Designing a minibinder against a Nitrospirota protein

The target is a type I restriction enzyme R protein N-terminal domain-containing protein from Nitrospirota, possibly just one domain of it: MEEREKLVREKILEEEFIDRMHLSGVKMKVLEMLTKEKMFDPADIEIDPEFRLTLGDSEFVASIDFIVNCHSVSFMVMRCATAIESWERYIVSFARVIKDYQIPYAVVTDGDKARIIDVLKGTLAGESINRIFNKEEVLEKIKDFKKVPCPSNRLEREKRIVYAFEGIKCPTQEDPGD

Our starting binder has 68 residues: GMTKKEKRERKIKVVKKIWKLLSSGDYDNDEIDKIYLKALKELAELMLALYKSREENKKKIKKIIKAL

Co-folded model of the target and the binder:
């Protein structure tokens, strides 16, 4: 299945280049959906937040497109990307390590498709934009929410996954002379 | 060493391995995570070798590879 392999390779390369060039378009579409369709208050959406993390002797900065908060709880973390399946494991790791508790939902979307992961259960919760929770659904889910930290025996590994993806995000281009 | 073509072919193999690991949908499997991290490390090494990057970004990627 050379065509499928080519598609995966192209998606990874596209994420490196297109995220820098198209991010505002996809992010604007997603932000509009969150505020206009899902009814979140703009004040509850962090845009491009940065987090300083430590891993052994290393210190690094990780960032994400959106964090949606509710009643002072970070409820949902979101990445905008064109190859959404390729970023799924990353967003789960990000949700697990960025706070002193696991952010309970992680979302990857290209503005048309989405994958929604229940971080605490470690399972897929939904596969479309329509399955991204609206404000009313979040309010209901948060009533019994308890902050659950990432287990200490997993924390270092989850941070390593985040760190690896920060390296893949670095700007690249083909060798000169093509 | 490997030619540019051989490195690109190796990258495809690594991406294929990553893709297979992702299809499991299991976010809490220690053995899958170990294999995944090794594949991510190799991908980072191949990207460093195949693509031009600014020196500050090369240093960042080298630190990440060492940490993986």
């Amino acid at each position: 299945m050379e065509e499928r392999e080519k598609l995966v390779r192209e998606k990874i390369l596209e994420e490196e280049f297109i995220d820098r060039m198209h991010l505002s378009g996809v992010k604007m579409k997603v932000l509009e959906m969150l505020t206009k369709e899902k009814m979140f208050d703009p004040a509850d959406i962090e845009i491009d937040p940065e987090f300083r993390l430590t891993l052994g002797d290393s210190e690094f900065v990780a960032s994400i497109d959106f964090i949606v908060n509710c009643h002072s709880v970070s409820f949902m973390v979101m990445r905008c990307a064109t190859a959404i399946e390729s970023w799924e494991r990353y967003i789960v790791s990000f949700a697990r390590v960025i706070k002193d508790y696991q952010i309970p939902y992680a979302v990857v979307t290209d503005g048309d498709k989405a994958r929604i992961i229940d971080v605490l259960k470690g399972t897929l919760a939904g596969e479309s934009i329509n399955r991204i929770f609206n404000k009313e659904e979040v309010l209901e889910k948060i009533k019994d929410f308890k902050k659950v930290p990432c287990p200490s025996n997993r924390l270092e590994r989850e941070k390593r996954i985040v760190y690896a993806f920060e390296g893949i995000k670095c700007p690249t281009q083909e060798d000169p002379g093509d | 060493g490997m030619t540019k073509k051989e490195k690109r072919e190796r990258k495809i193999k690594v991406v294929k391995k990553i893709w297979k690991l992702l299809s499991s949908g299991d976010y809490d499997n220690d053995e899958i995570d170990k294999i995944y991290l090794k594949a991510l490390k190799e991908l980072a090494e191949l990207m460093l070798a195949l693509y031009k990057s600014r020196e500050e970004n090369k240093k960042k990627i080298k630190k990440i590879i060492k940490a993986l």

The site is largely helical. At one end, target R89, R96, R154 and R157 pair with binder aspartates. Next comes a mostly nonpolar stretch, from target I161 to I168, and then a loop running from C170 into an acidic tail. The binder meets this surface with three helices and their loops.

The structures are predictions, and every binding outcome is computed from them rather than measured. Each step makes one mutation in the best design so far, and only an improvement is carried forward.

We begin with A44L, in the binder's second helix, where alanine has no consistent contact with the target. Binding rises sharply, according to the model. Leucine rests against target A164, G167 and I168, while binder I61 and I64 pick up contacts with target G167 and E166, respectively. The larger side chain probably fills a nonpolar space that alanine leaves open. We keep A44L.

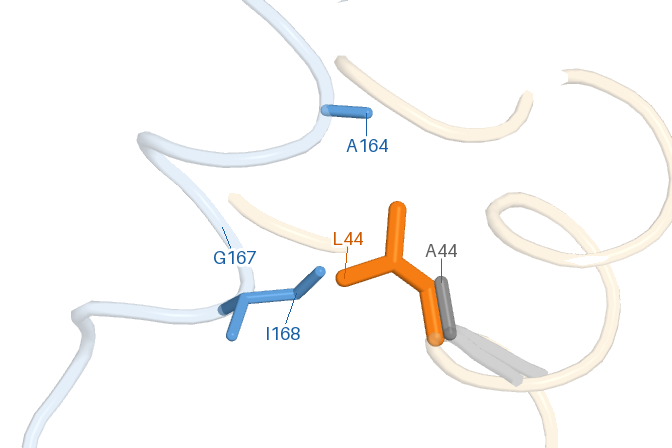
A44L, with the old side chain in gray, the new one in orange, and target A164, G167 and I168 in blue. Only one of the repeated predictions is pictured each time, with dashes for its possible hydrogen bonds; the text counts only contacts that most of the models share.

Next is I64V, in the third helix, where isoleucine lies against target Y163 and E166. For this variant, the predicted strength of binding persists. Valine touches target Y163 and A164, so a smaller nonpolar side chain seems sufficient.

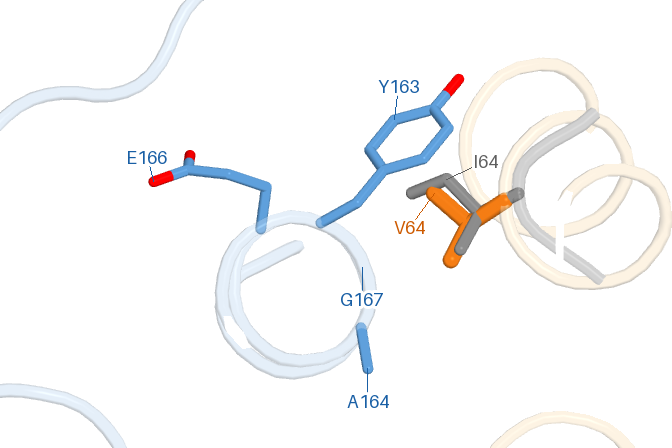
I64V beside target Y163, A164, E166 and G167.

I12Y changes a first-helix residue that has no regular target partner in the current design. Modelled binding seems level with the best design so far. Tyrosine finds no lasting contact either, which may be why its ring adds nothing.

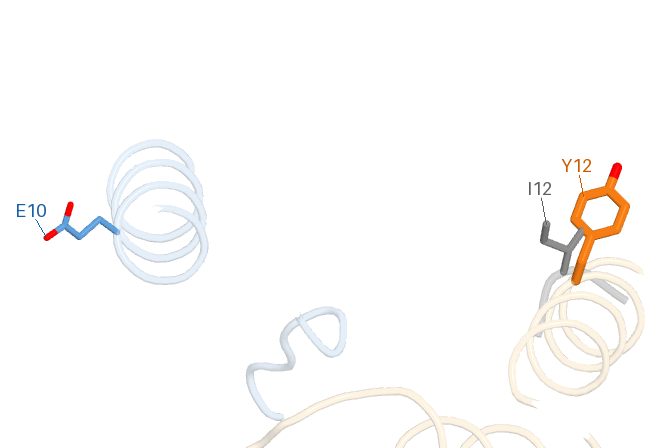
I12Y with target E10.

In the same helix, W19N replaces a tryptophan that leans on target E85. Set against the best design so far, the variant is indistinguishable in predicted binding. Asparagine forms a hydrogen bond with target S86, perhaps offsetting the lost packing.

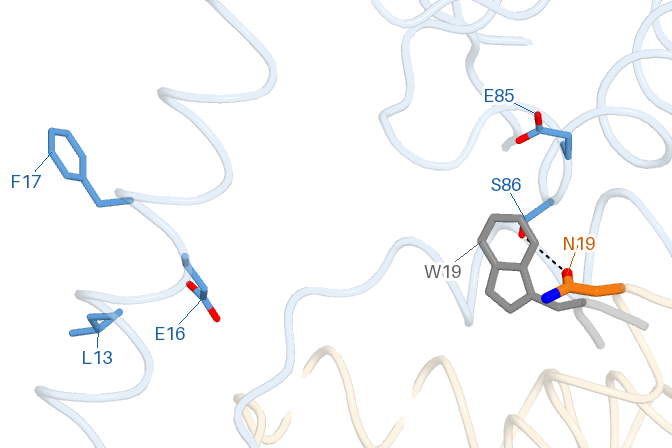
W19N among target L13, E16, F17, E85 and S86.

We try K63N, at a third-helix lysine that only grazes target S58, E59 and Y163. Binding holds steady in the model. Asparagine just brushes target Y163, and binder K4 loses its salt bridge to target D175. Position 63 appears peripheral.

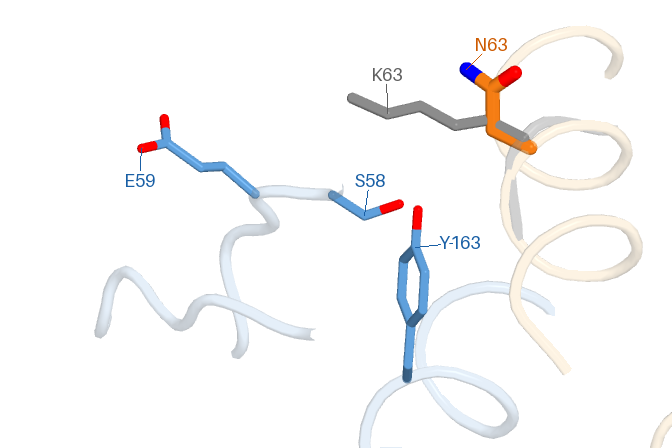
K63N with target S58, E59 and Y163.

I12V returns to the binder isoleucine that lacks a consistent contact. The computed strength of binding stays about the same. Valine has no stable partner either, so neither enlarging nor trimming this side chain seems to engage the target.

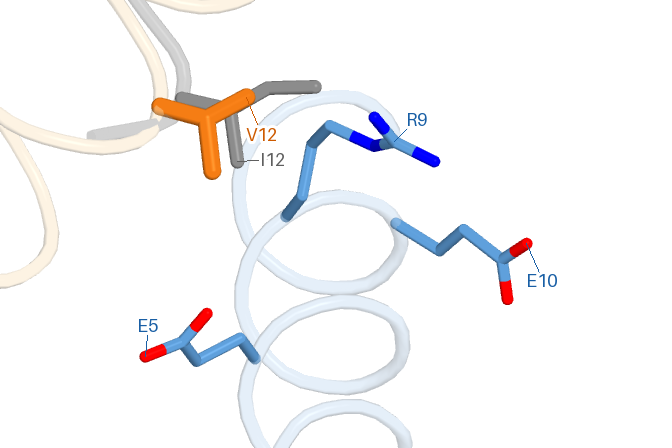
I12V with target E5, R9 and E10.

Now take L44H, which replaces the leucine resting on target A164, G167 and I168. Predicted binding is far weaker than for the best design so far. The binder can no longer be placed with confidence, so we cannot describe new contacts. A polar ring probably suits this nonpolar patch poorly.

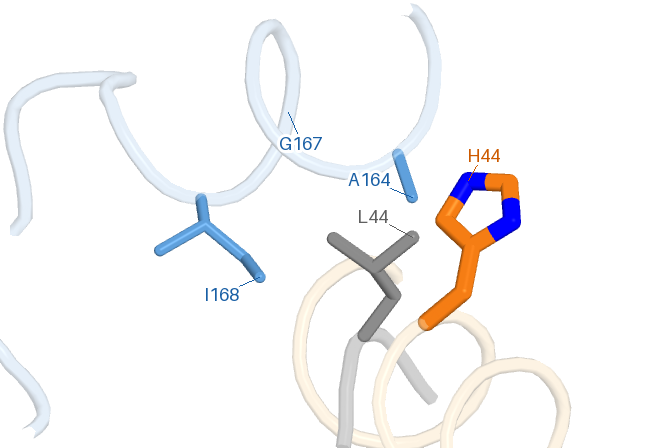
L44H laid onto the earlier design's pose, with target A164, G167 and I168.

L68Y alters the binder's C-terminal leucine, which touches target R160 and A164. Compared with the best design so far, its modelled binding is greatly inferior. Tyrosine still meets target A164 and hydrogen-bonds to the backbone of R160, but the binder shifts. Binder I64 parts from target E166, and binder K4 from target D175. The bulky ring may not fit without disturbing the wider interface.

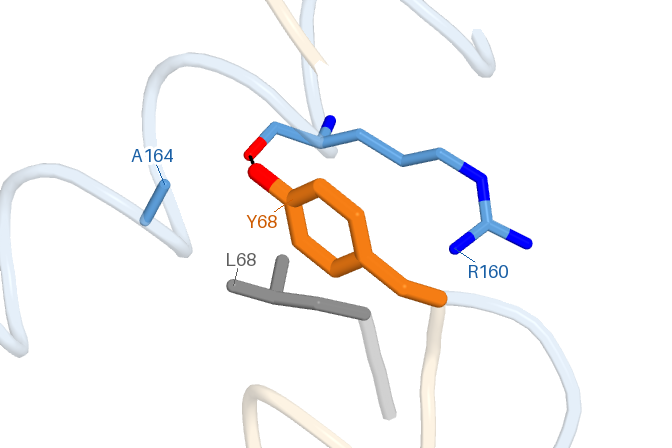
L68Y beside target R160 and A164.

We try I64K, at the isoleucine lying against target Y163 and E166. Binding drops steeply, according to the model, and no reliable arrangement of the complex emerges. Since valine is tolerated, the likely problem is putting a charge where nonpolar packing is needed, even with a target glutamate nearby.

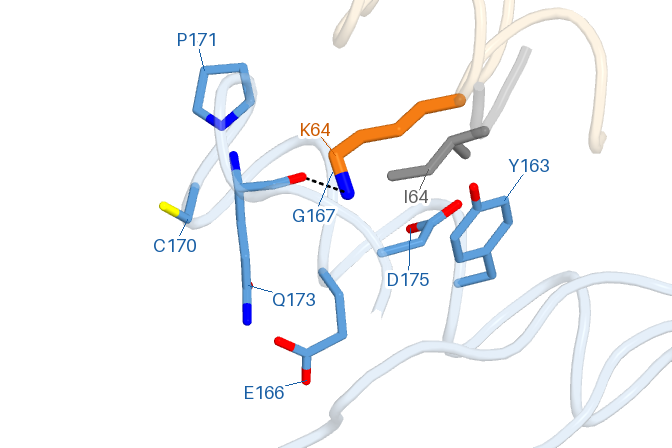
I64K with target residues including Y163, E166, G167 and C170.

L44Q puts glutamine in place of the leucine that meets target A164, G167 and I168. The predicted strength of binding shrinks greatly, and the binder's position becomes uncertain. Glutamine has the length to reach, but its amide probably lacks partners to make up for the water it would shed.

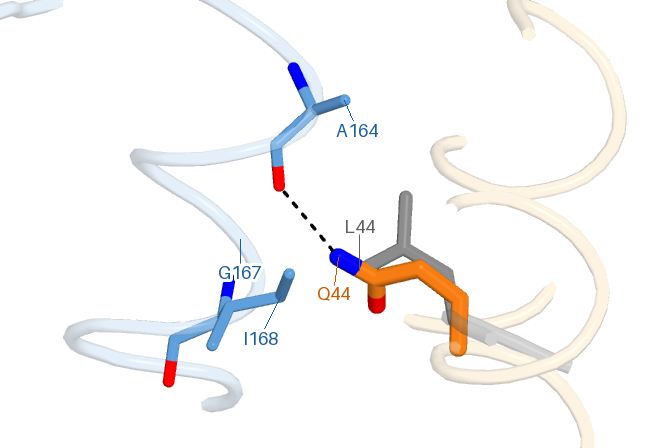
L44Q beside target A164, G167 and I168.

L44N replaces the same leucine, facing the same target residues. Computed binding is far weaker than for the best design so far, again without a dependable placement. Asparagine is close to leucine in shape, which points to polarity as the likely trouble.

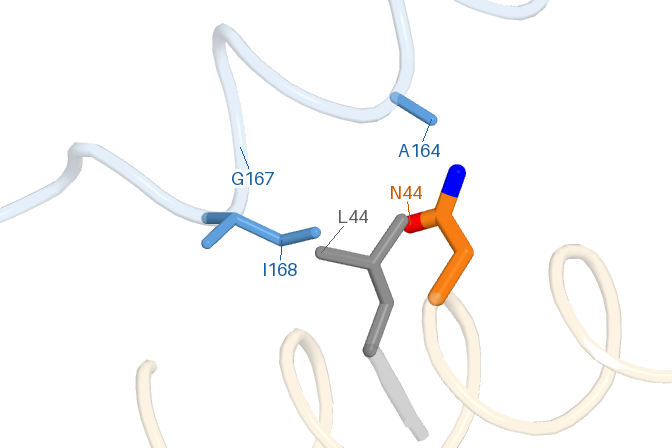
L44N laid onto the earlier design's pose, with target A164, G167 and I168.

K4E reverses a charge in the first helix, where lysine forms a salt bridge with target D175 and touches D178. Against the best design so far, predicted binding is indistinguishable. Glutamate makes no lasting contact, suggesting that this link to the acidic tail contributes little.

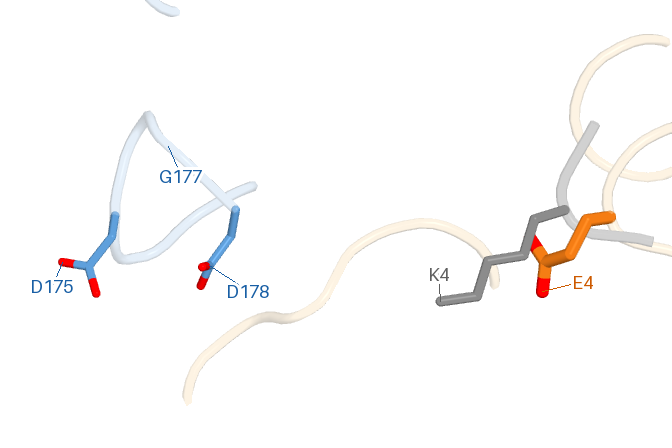
K4E with target D175, G177 and D178.

We also try K4H, replacing that lysine beside target D175 and D178. Modelled binding holds steady. Histidine touches target G177, and binder W19 loses contact with target E85. The salt bridge again looks dispensable.

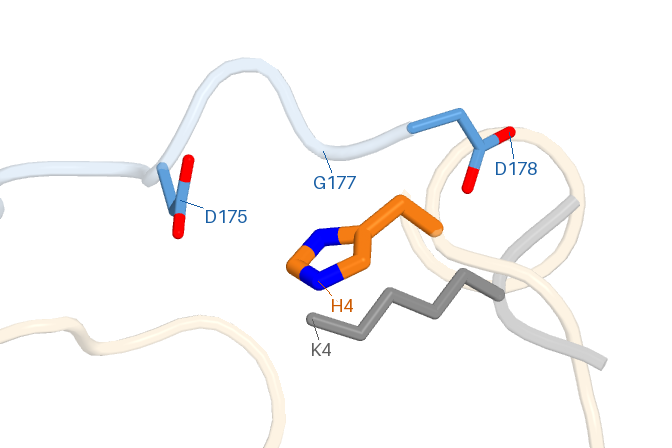
K4H with target D175, G177 and D178.

The next step is L40I, in the second helix, where leucine sits against target A164 and F165. The computed strength of binding shrinks. Isoleucine touches the same residues, so the contacts do not explain the loss. Branching closer to the backbone may suit the helix or the surface less well.

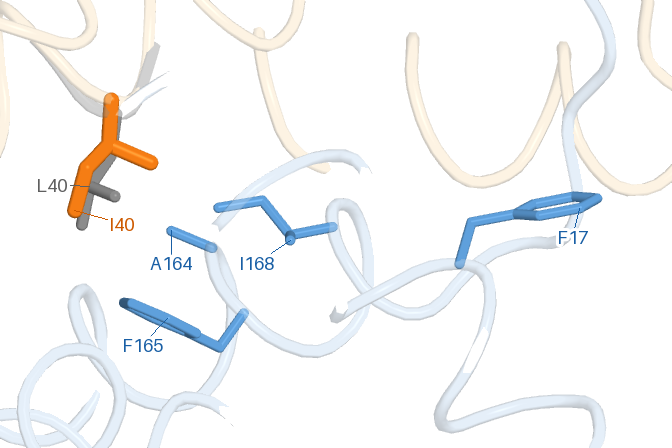
L40I among target F17, A164, F165 and I168.

R8K changes a first-helix arginine that pairs with target E174 and hydrogen-bonds to the backbone of D175. Predicted binding seems level with the best design so far. Lysine retains only the salt bridge. Binder W19 also loses target E85, and binder A67 its backbone hydrogen bond to target R160, apparently at little cost.

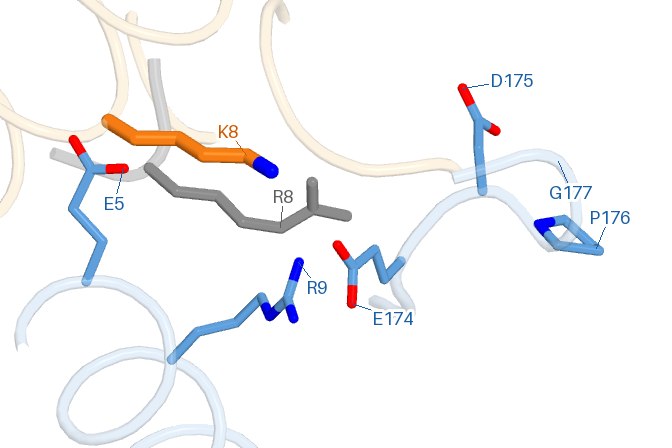
R8K with target residues including E5, R9, E174 and D175.

S53F lies in the loop between the second and third helices, where serine only skims target P171 and T172. Set against the best design so far, the variant is superior in computed binding. Phenylalanine lies across target C170, P171 and T172. Elsewhere, binder K11 gains contact with target E14, and binder K4 loses its bridge to target D175. The ring probably helps by covering loop surface that serine can hardly reach. We keep S53F alongside A44L.

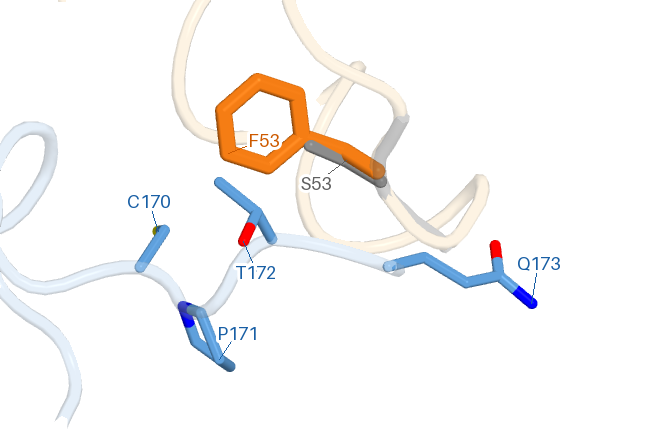
S53F beside target C170, P171, T172 and Q173.

We try I61S, at a third-helix isoleucine that contacts target G167 and C170. Binding drops sharply in the model, leaving no trustworthy picture of the complex. Small, polar serine likely removes packing that holds this helix against the target.

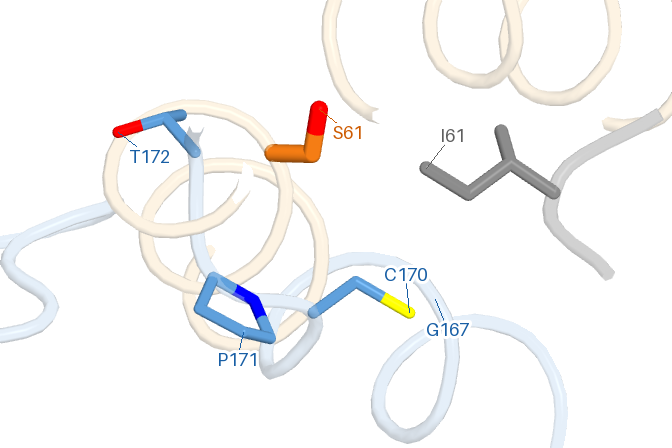
I61S laid onto the earlier design's pose, with target G167, C170, P171 and T172.

L22G removes a first-helix side chain that rests on target S86 and R89. The predicted strength of binding grows. Glycine scarcely meets target E88 and R89. Binder Y27 gains contact with target T123 and binder K4 pairs with target D178, while binder K11 loses its packing and salt bridge with target E14. These changes give no clear explanation, though removing bulk might let the nearby binder loop settle. We keep L22G.

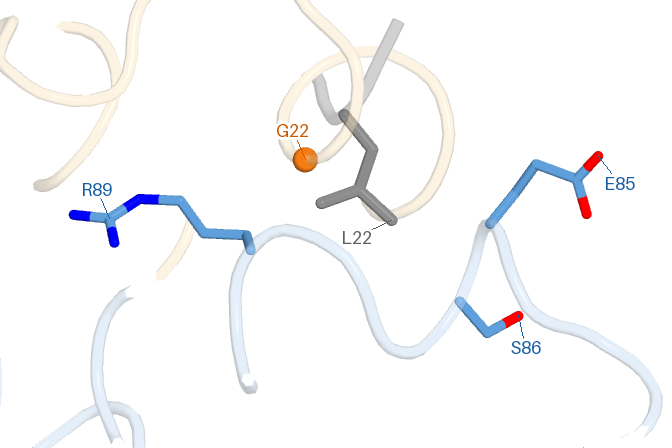
L22G beside target E85, S86 and R89.

The best design overall carries L22G, A44L and S53F, and is predicted to bind far better than the start: GMTKKEKRERKIKVVKKIWKLGSSGDYDNDEIDKIYLKALKELLELMLALYKFREENKKKIKKIIKAL

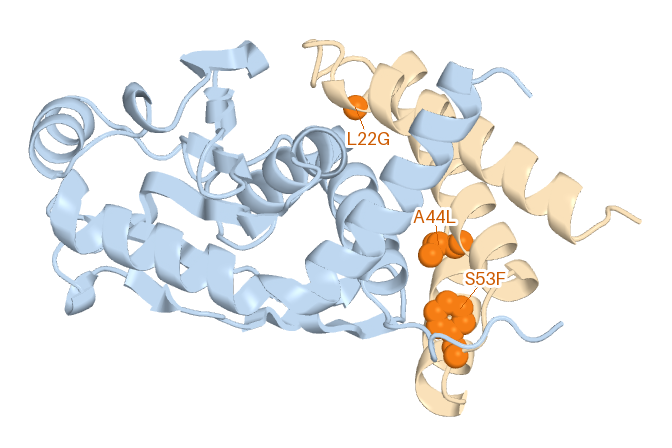
The whole final complex, with the target pale blue, the binder pale orange, and the side chains that differ from the start as orange spheres.

So what does this target want? The predictions favor well-fitted nonpolar side chains along target Y163 to T172. On the binder, that means leucine at 44, leucine over isoleucine at 40, isoleucine at 61, isoleucine or valine at 64, and phenylalanine at 53. They also prefer glycine to leucine at 22, for less certain reasons.

At the charged end of the modelled interface, binder D28, D30 and D33 pair with the target's arginines, and binder Y27 nestles against target E88, V92 and I117. No step mutates these positions, so their importance is untested. Binder positions 4, 8, 12, 19 and 63 tolerate the substitutions tried, with no predicted gain.

The predictions argue against polar side chains at binder position 44, serine at 61, lysine at 64 and a bulky tyrosine in place of leucine at 68. Above all, they favor filling the nonpolar center of this interface without crowding it.